# Shaping a minibinder against a phage tail spike protein

How can a small helical protein cover nonpolar side chains while also satisfying the charges and backbone groups around them? That is the problem posed by this site, made mostly of strands and loops, on a phage tail spike protein from Bacillota.

Target: MYTILDPDLNVCGVLDLDGKGCKFYNDIRSTKIADDQGKIWSDTLQISVPYGYRETAYMTNGYHLLKQGDDGRFYCYRIFSPEDEAAGSTHTKTVQAINLLAWDLTHIYVQPKTFSAANSQDAFEYILQRSGWEIGENDFFGGVKSLEFSSGNNAQYWLDQLTTQFSVEIRAYVEVYNGKIVRKLIDIVEELGESEGRRFEYSHDLLGVTRTGDDSQMYTKLY

Starting minibinder, 65 residues: SGEDMIAMAREIKELYERGDEPSEELRRRVDRLVEAVEDDGDLDPITRNQLDLAIAVIKVLLDRQ

Structure prediction before any mutation:
């Protein structure tokens, strides 16, 4: 199930496989936590819907899709599809969406600053300060570093630098109250979930952890 | 309990989908669920988020009638 939020982050619809409502097809969540050149985070969603529903009109640039992960956390995606890329193959509309953290940070520029000594809390708080995002969990991995934030870069650029420099992984999720997003949260940890995800029977009870490996193939990730 | 409230939310949505109950009665069930959630100060954040979202979805569906 996906909940649709309007541009003001208010619930306006639902995509569900059951009942009389608008269904969805070929939903692909792509979460990238690490690559060969650092710990670059990416979290995107592609999803298709049929034409002819009220919800079809909501599947447009500026609307949002909310999904509860296996960890019980709610992940919010802002639809950003160019009109040309939104065209489905036949009788479906396909949209592209990006995690709301990535969208918000792309539109925020970080003032120049030098830290002689900053831990991950100090550094992430600095890039988040105008975003409406706050730190939830932090294991303080990566120690203390000397950091320089130069001009001309947005907060998303610095997010990629900080995850790499501190060798940390993140998850970006939201909390809902009264049908509205009221908190935007980032967790900063050495590694999300259990290491390597090789003990999957724990996963039956371990709600709320995104894994790399076979379990993450349910919401296909592309690295 | 949070589990009882999730079960209430699920029941209301199922009744809506089957069409077995008038909208007015479903709205009364939603009002009771909202009141129960507001009165429970001990809900964990995940359960509260689940309930708040479920209620919002049901209200949107009912408002379309």
């Amino acid at each position: 199930m996906y909940t649709i939020l309007d541009p003001d982050l208010n619930v306006c619809g639902v995509l569900d496989l059951d009942g009389k409502g608008c269904k969805f097809y070929n939903d692909i969540r792509s979460t990238k936590i690490a690559d060969d050149q650092g710990k670059i985070w990416s979290d995107t969603l592609q999803i298709s819907v049929p034409y002819g529903y009220r919800e079809t009109a909501y599947m447009t640039n500026g609307y949002h899709l909310l999904k509860q992960g296996d960890d019980g956390r709610f992940y919010c995606y802002r639809i950003f599809s160019p009109e040309d890329e939104a065209a489905g193959s036949t009788h479906t509309k396909t949209v592209q969406a990006i995690n709301l953290l990535a969208w918000d940070l792309t539109h925020i520029y970080v003032q120049p600053k030098t830290f002689s000594a900053a831990n991950s809390q100090d550094a992430f708080e600095y890039i988040l300060q105008r975003s409406g995002w706050e730190i939830g969990e932090n294991d303080f991995f990566g120690g203390v570093k000397s950091l320089e934030f130069s001009s001309g870069n947005n907060a998303q650029y610095w997010l990629d630098q900080l995850t790499t420099q501190f060798s940390v992984e993140i998850r970006a999720y939201v909390e809902v109250y009264n049908g509205k997003i009221v908190r935007k949260l980032i967790d900063i940890v050495e590694e999300l979930g259990e290491s390597e995800g090789r003990r999957f029977e724990y996963s039956h009870d371990l709600l709320g952890v995104t894994r790399t490996g076979d379990d993450s193939q349910m919401y296909t990730k592309l690295y | 309990s949070g589990e009882d409230m999730i079960a209430m939310a699920r029941e209301i949505k199922e009744l809506y989908e089957r069409g077995d109950e008038p909208s007015e009665e479903l709205r009364r069930r939603v009002d009771r669920l909202v009141e129960a959630v507001e009165d429970d100060g001990d809900l964990d954040p995940i359960t509260r988020n689940q309930l708040d979202l479920a209620i919002a979805v049901i209200k949107v569906l009912l408002d379309r009638q």

All structures and binding changes here are computed, not measured. Every change is made in the binder, and each mutant is compared with the baseline, the best design so far.

## D52N

Binder D52, in helix 3, rests against target Y177. What happens when its acid becomes an amide?

Result: The modelled interface improves, and D52N enters the baseline. N52 keeps Y177 and hydrogen-bonds to the backbone of target V176, which binder L53 now also touches. The likely advantage is that an amide can donate a hydrogen bond, whereas a carboxylate cannot.

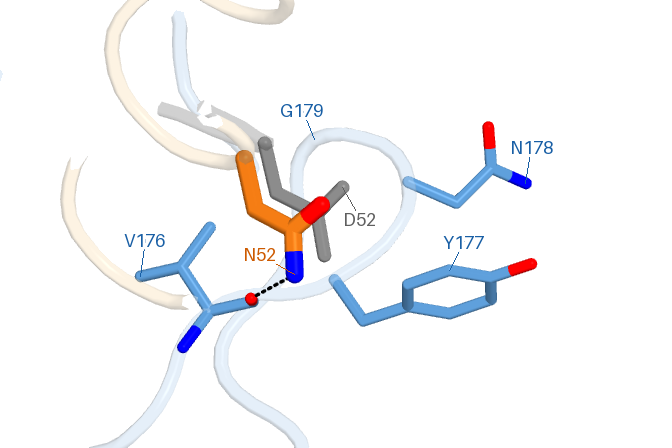
D52N beside target V176 and Y177, with the old side chain gray, the new one orange and target residues blue. The close-ups each come from a single predicted structure, whose polar contacts are dashed; a bond that most other predictions lack is treated as absent in the text.

## N49W

Binder N49 lies against target F74 and E175. How does tryptophan fare here?

Result: Computed binding goes down sharply, and no reliable placement emerges. The large ring probably cannot fit where the small amide sits.

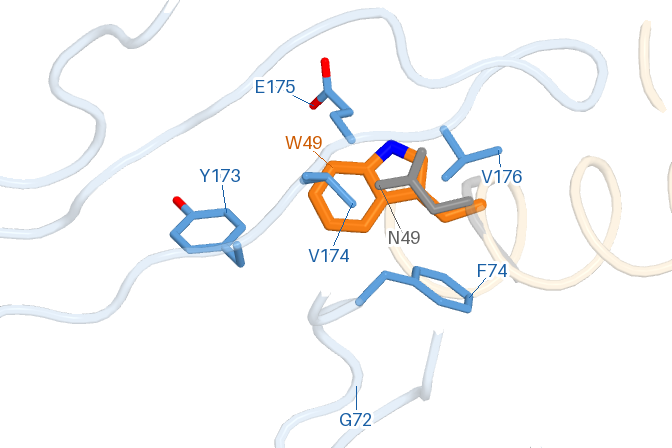
N49W with target F74, V174, E175 and V176.

## A56D/L61M

In helix 3, A56 contacts target V11, and L61 grazes target V14. What do aspartate and methionine do?

Result: The pair is predicted to be very damaging, leaving the binder's position uncertain. A charge against valine is a plausible cause, but neither change is tested alone.

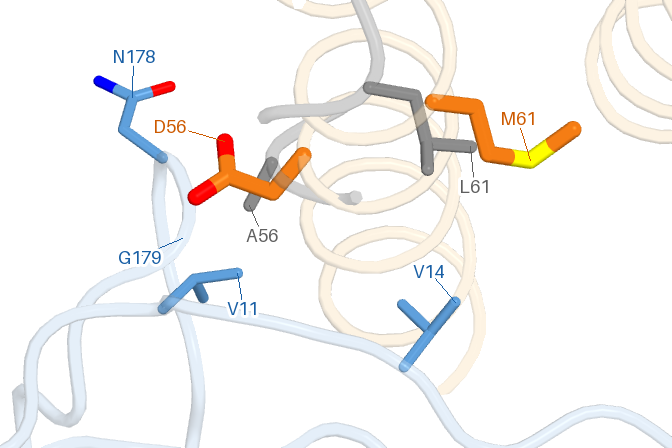
A56D/L61M with target V11 and V14.

## N52I/L53F

Binder N52 bonds to the target's V176 backbone and touches Y177, while binder L53 meets target T3, L66, F74 and V176. What if both become more hydrophobic?

Result: The modelled interface deteriorates severely, with no trustworthy arrangement. Isoleucine lacks the amide and phenylalanine needs more room, so either could be responsible.

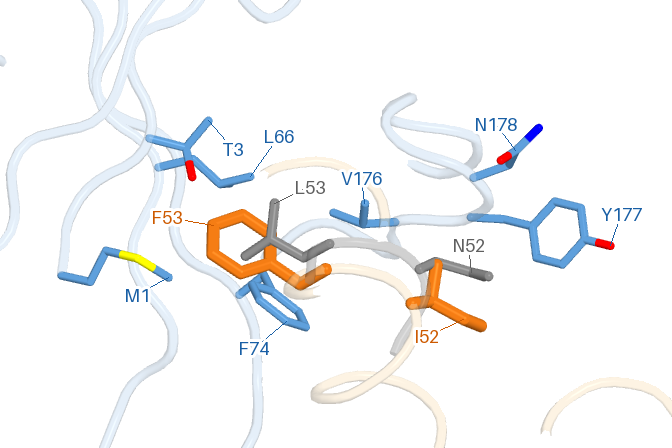
N52I/L53F with target L66, F74, V176 and Y177.

## R64N

Binder R64 forms a salt bridge with target E55 and a hydrogen bond to the target's C12 backbone, but presses against positively charged target R54. What follows from a shorter, neutral residue?

Result: R64N is predicted to improve binding and is carried forward. The binder shifts, and N64 lies against target R54. Relief from charge repulsion may outweigh the lost bonds.

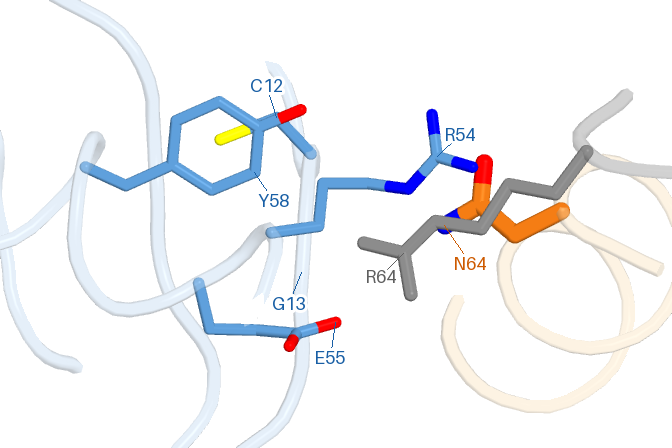
R64N with target C12, R54 and E55.

## I46Y

Binder I46, in helix 3, sits against target G72. What is the effect of tyrosine?

Result: Computed binding drops steeply, and the complex cannot be modelled with confidence. Contact with glycine means a close approach to the backbone, which may leave no room for a ring.

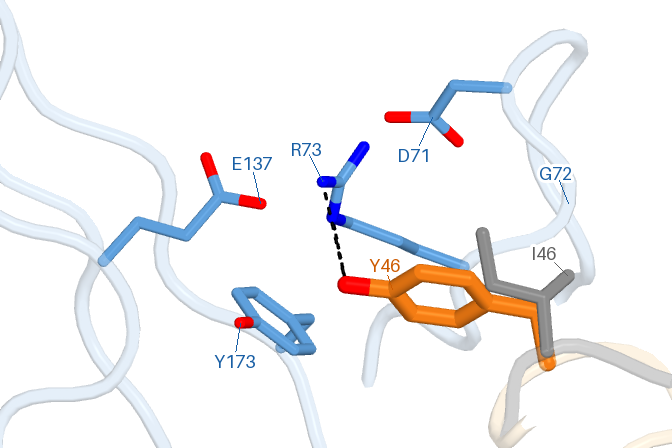
I46Y with target D71, G72 and R73.

## E17Y/Q50E

Binder E17, in helix 1, touches target G19 and hydrogen-bonds to the target's K20 backbone, close to acidic target D16. Binder Q50 contacts target F74. What if one loses a charge and the other gains one?

Result: This mutant is predicted to impair binding severely. Y17 touches target G19 and G21 but loses the backbone bond. E50 keeps F74 and hydrogen-bonds to target Q68. The lost bond or a charge beside F74 could explain the decline.

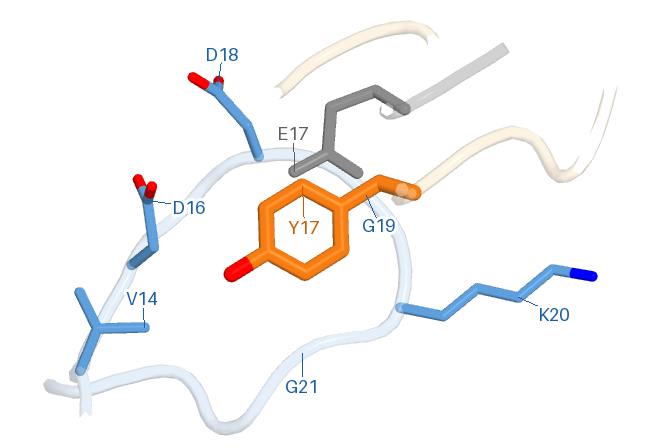
E17Y with target D16, G19, K20 and G21.

## E3S

Binder E3, in helix 1, has no lasting target contact. Does serine make a difference?

Result: The change is predicted to be tolerated, and the baseline stands. S3 likewise finds no regular partner, which probably explains the lack of effect.

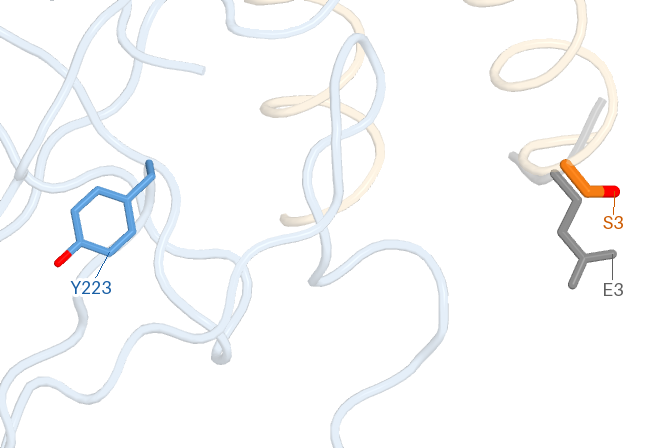
E3S with target Y223.

## G19D

The binder's own G19 lies in a loop and makes no consistent target contact. What does aspartate do there?

Result: Computed binding goes up, and G19D joins the baseline. D19 forms a salt bridge with target K20, and the backbone of binder Y16 gains a hydrogen bond to that lysine. Complementary charge likely helps secure this edge.

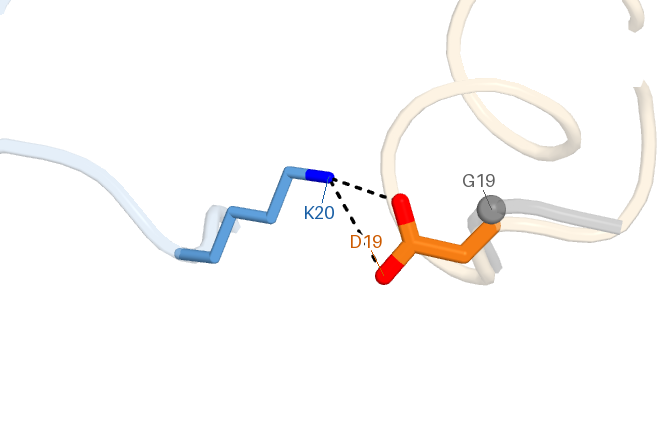
Binder G19D with target K20.

## L53F

Binder L53 nestles among target T3, L66, F74 and V176. How does phenylalanine fare by itself?

Result: It is predicted to be highly damaging, and no dependable binding mode appears. The space seems too tight for a ring. This change could account for the N52I/L53F outcome, leaving the effect of N52I unknown.

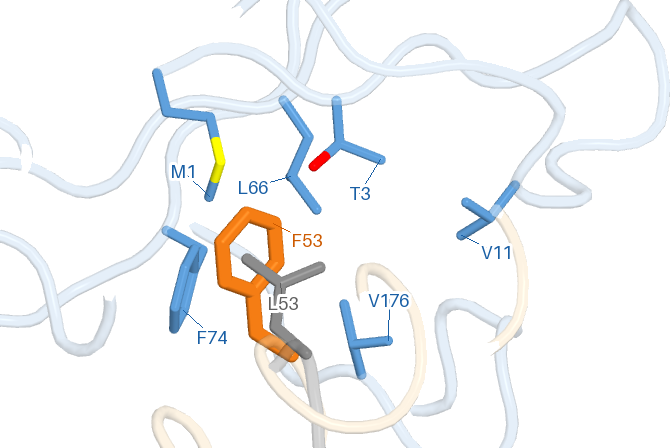
L53F with target T3, L66, F74 and V176.

## Y16F

Binder Y16 leans on target K20 and bonds to it through its own backbone. What does removing the hydroxyl do?

Result: Computed binding is essentially unchanged, so Y16 stays. F16 keeps both interactions, suggesting that the hydroxyl contributes little.

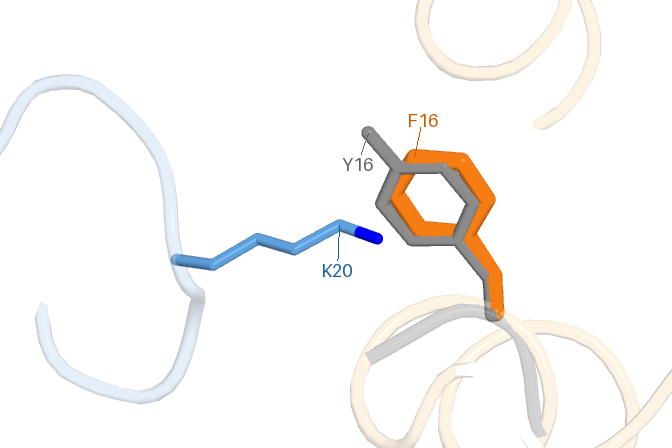
Y16F with target K20.

## E17D/Q65E

Binder E17 reaches target G19 and the K20 backbone, while the binder's terminal Q65 only brushes target K20. What happens with aspartate and glutamate, respectively?

Result: The modelled interface deteriorates. E65 forms a salt bridge with target K20 and new contacts appear elsewhere, but D17 loses both of its predecessor's contacts while remaining near target D16. Shorter reach may be the cause, though the two changes are not separated.

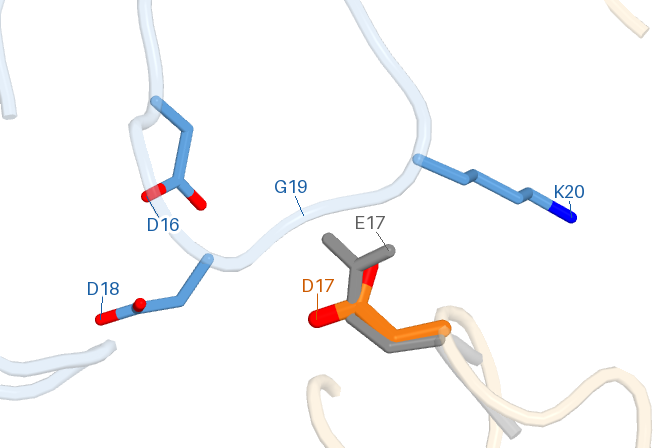
E17D with target D16, G19 and K20.

## E38D

Binder E38, in helix 2, makes glancing contact with target Y177. What comes of shortening it?

Result: The change is predicted to be neutral and is not kept. D38 hydrogen-bonds to target Y177, so the contacts do not explain why nothing is gained.

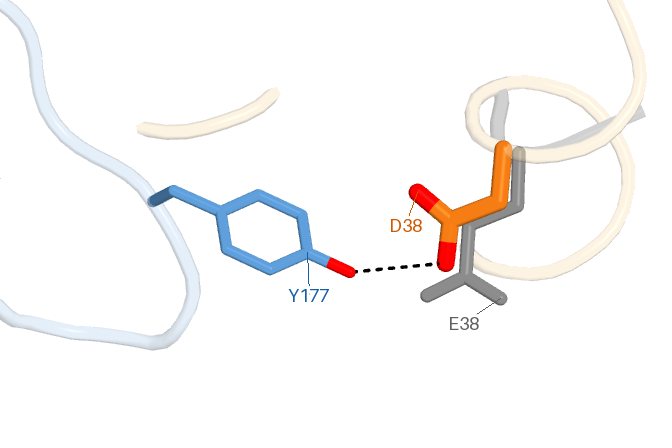
E38D with target Y177.

## E17F

Binder E17 touches target G19 and bonds to the K20 backbone, with target D16 nearby. How does an uncharged ring compare?

Result: Computed binding goes down. F17 touches target D16, D18, K20 and G21 and bonds to K20 backbone to backbone, while binder R18 pairs with target D18. However, the hydrogen bonds from binder Y16 to target K20 and binder N52 to target V176 disappear. The added contacts apparently do not compensate.

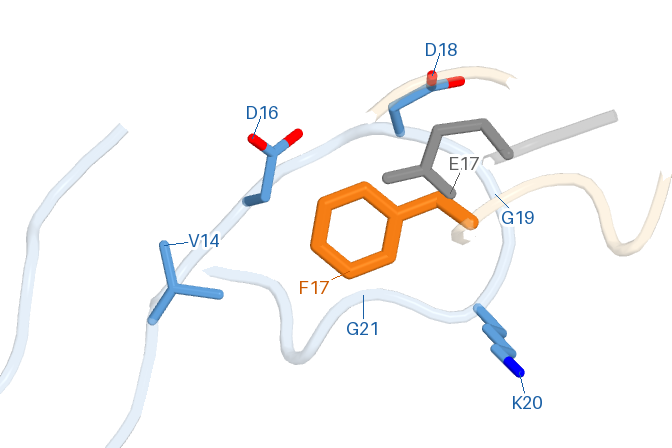
E17F with target D16, D18, K20 and G21.

## E17P

What if the same binder glutamate, lying against target G19 and bonded to the K20 backbone, becomes proline?

Result: The modelled interface deteriorates greatly, and the binder's placement is unresolved. Proline may distort helix 1, and like the other replacements it lacks glutamate's long polar side chain.

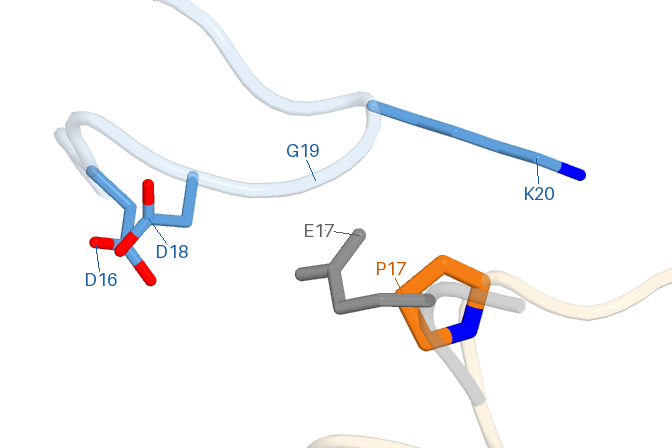
E17P with target D16, G19 and K20.

## E11T/L53V

Binder E11 has no persistent target partner, while binder L53 touches target T3, L66, F74 and V176. What do threonine and valine bring?

Result: The pair is predicted to be advantageous and becomes part of the baseline. T11 stays out of contact, and V53 keeps all of leucine's partners but T3. Binder N49 leaves target F74 and hydrogen-bonds to the target backbone at V174 and V176. Binder I46 gains target R73, while binder N52 loses target Y177. Valine may let helix 3 settle closer, although a contribution from T11 cannot be excluded.

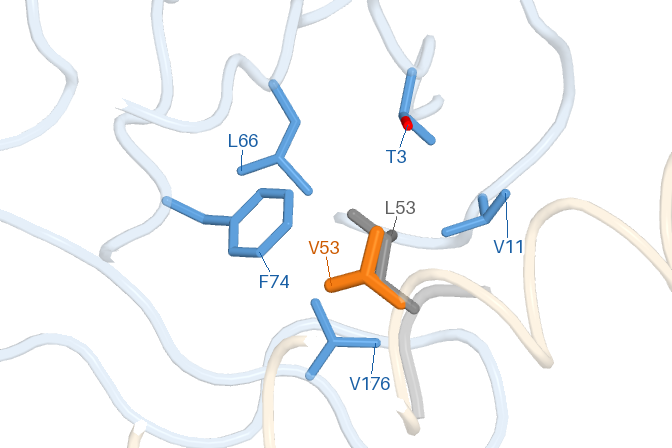
L53V with target T3, L66, F74 and V176.

## V60S

Binder V60 covers target V11, C12 and G13. What is the effect of a small polar residue?

Result: Computed binding holds about level, and V60 remains. S60 only skims those residues, and binder Q50 loses target F74, suggesting that snug contact at position 60 is not essential.

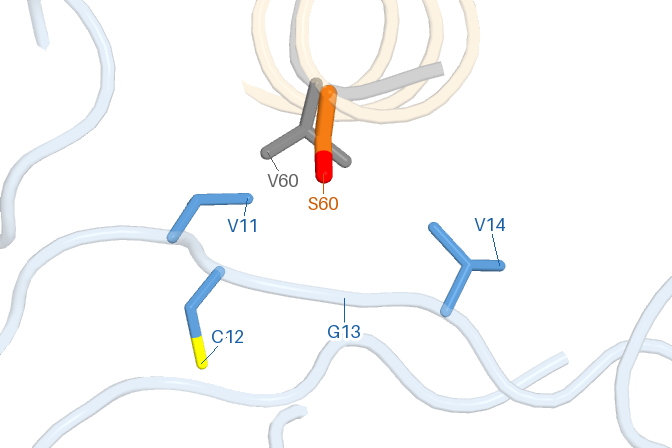
V60S with target V11, C12 and G13.

## N64R

Binder N64 now touches target R54 and hydrogen-bonds to it through both side chain and backbone. What does arginine do in the current baseline?

Result: Computed binding goes down markedly. R64 pairs with target E55, but the binder shifts, losing its bonds to target R54, its K13 salt bridge to target D16 and its Y16 bond to target K20. Accommodating a long cation near R54 seems to disturb distant contacts.

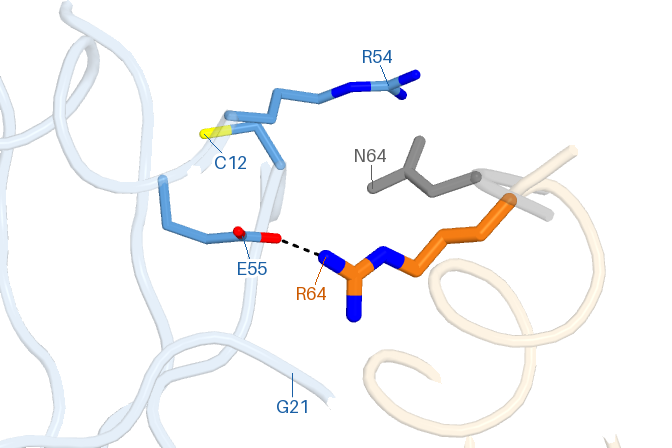
N64R with target R54 and E55.

## What this target wants

The best design carries E11T/G19D/D52N/L53V/R64N. Its modelled interface is confident and far better than the starting one.

Final sequence: SGEDMIAMARTIKELYERDDEPSEELRRRVDRLVEAVEDDGDLDPITRNQLNVAIAVIKVLLDNQ

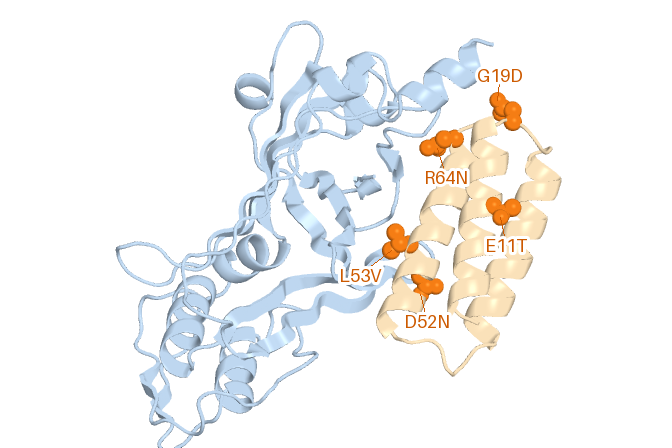
The final complex, with the target pale blue, the binder pale orange and side chains that differ from the start as orange spheres.

The predictions favor a close-fitting helix 3. Binder positions 46, 53, 56 and 57 carry compact nonpolar side chains, with V53 against target L66, F74 and V176. Asparagines at 49 and 52 bond to the target backbone at V174 and V176, and another at 64 engages target R54.

At the target's D16 to K20 loop, the predictions favor aspartate at binder position 19 and glutamate at 17, despite the nearby like charge. Binder K13 pairs with target D16, and either tyrosine or phenylalanine serves at binder position 16. Binder positions 3, 38 and 60 tolerate the changes tried.

The models argue against aromatic rings at binder positions 17, 46, 49 and 53, proline at 17 and arginine at 64. Acids at 50 and 56 are also suspect, though each is tested only alongside another change.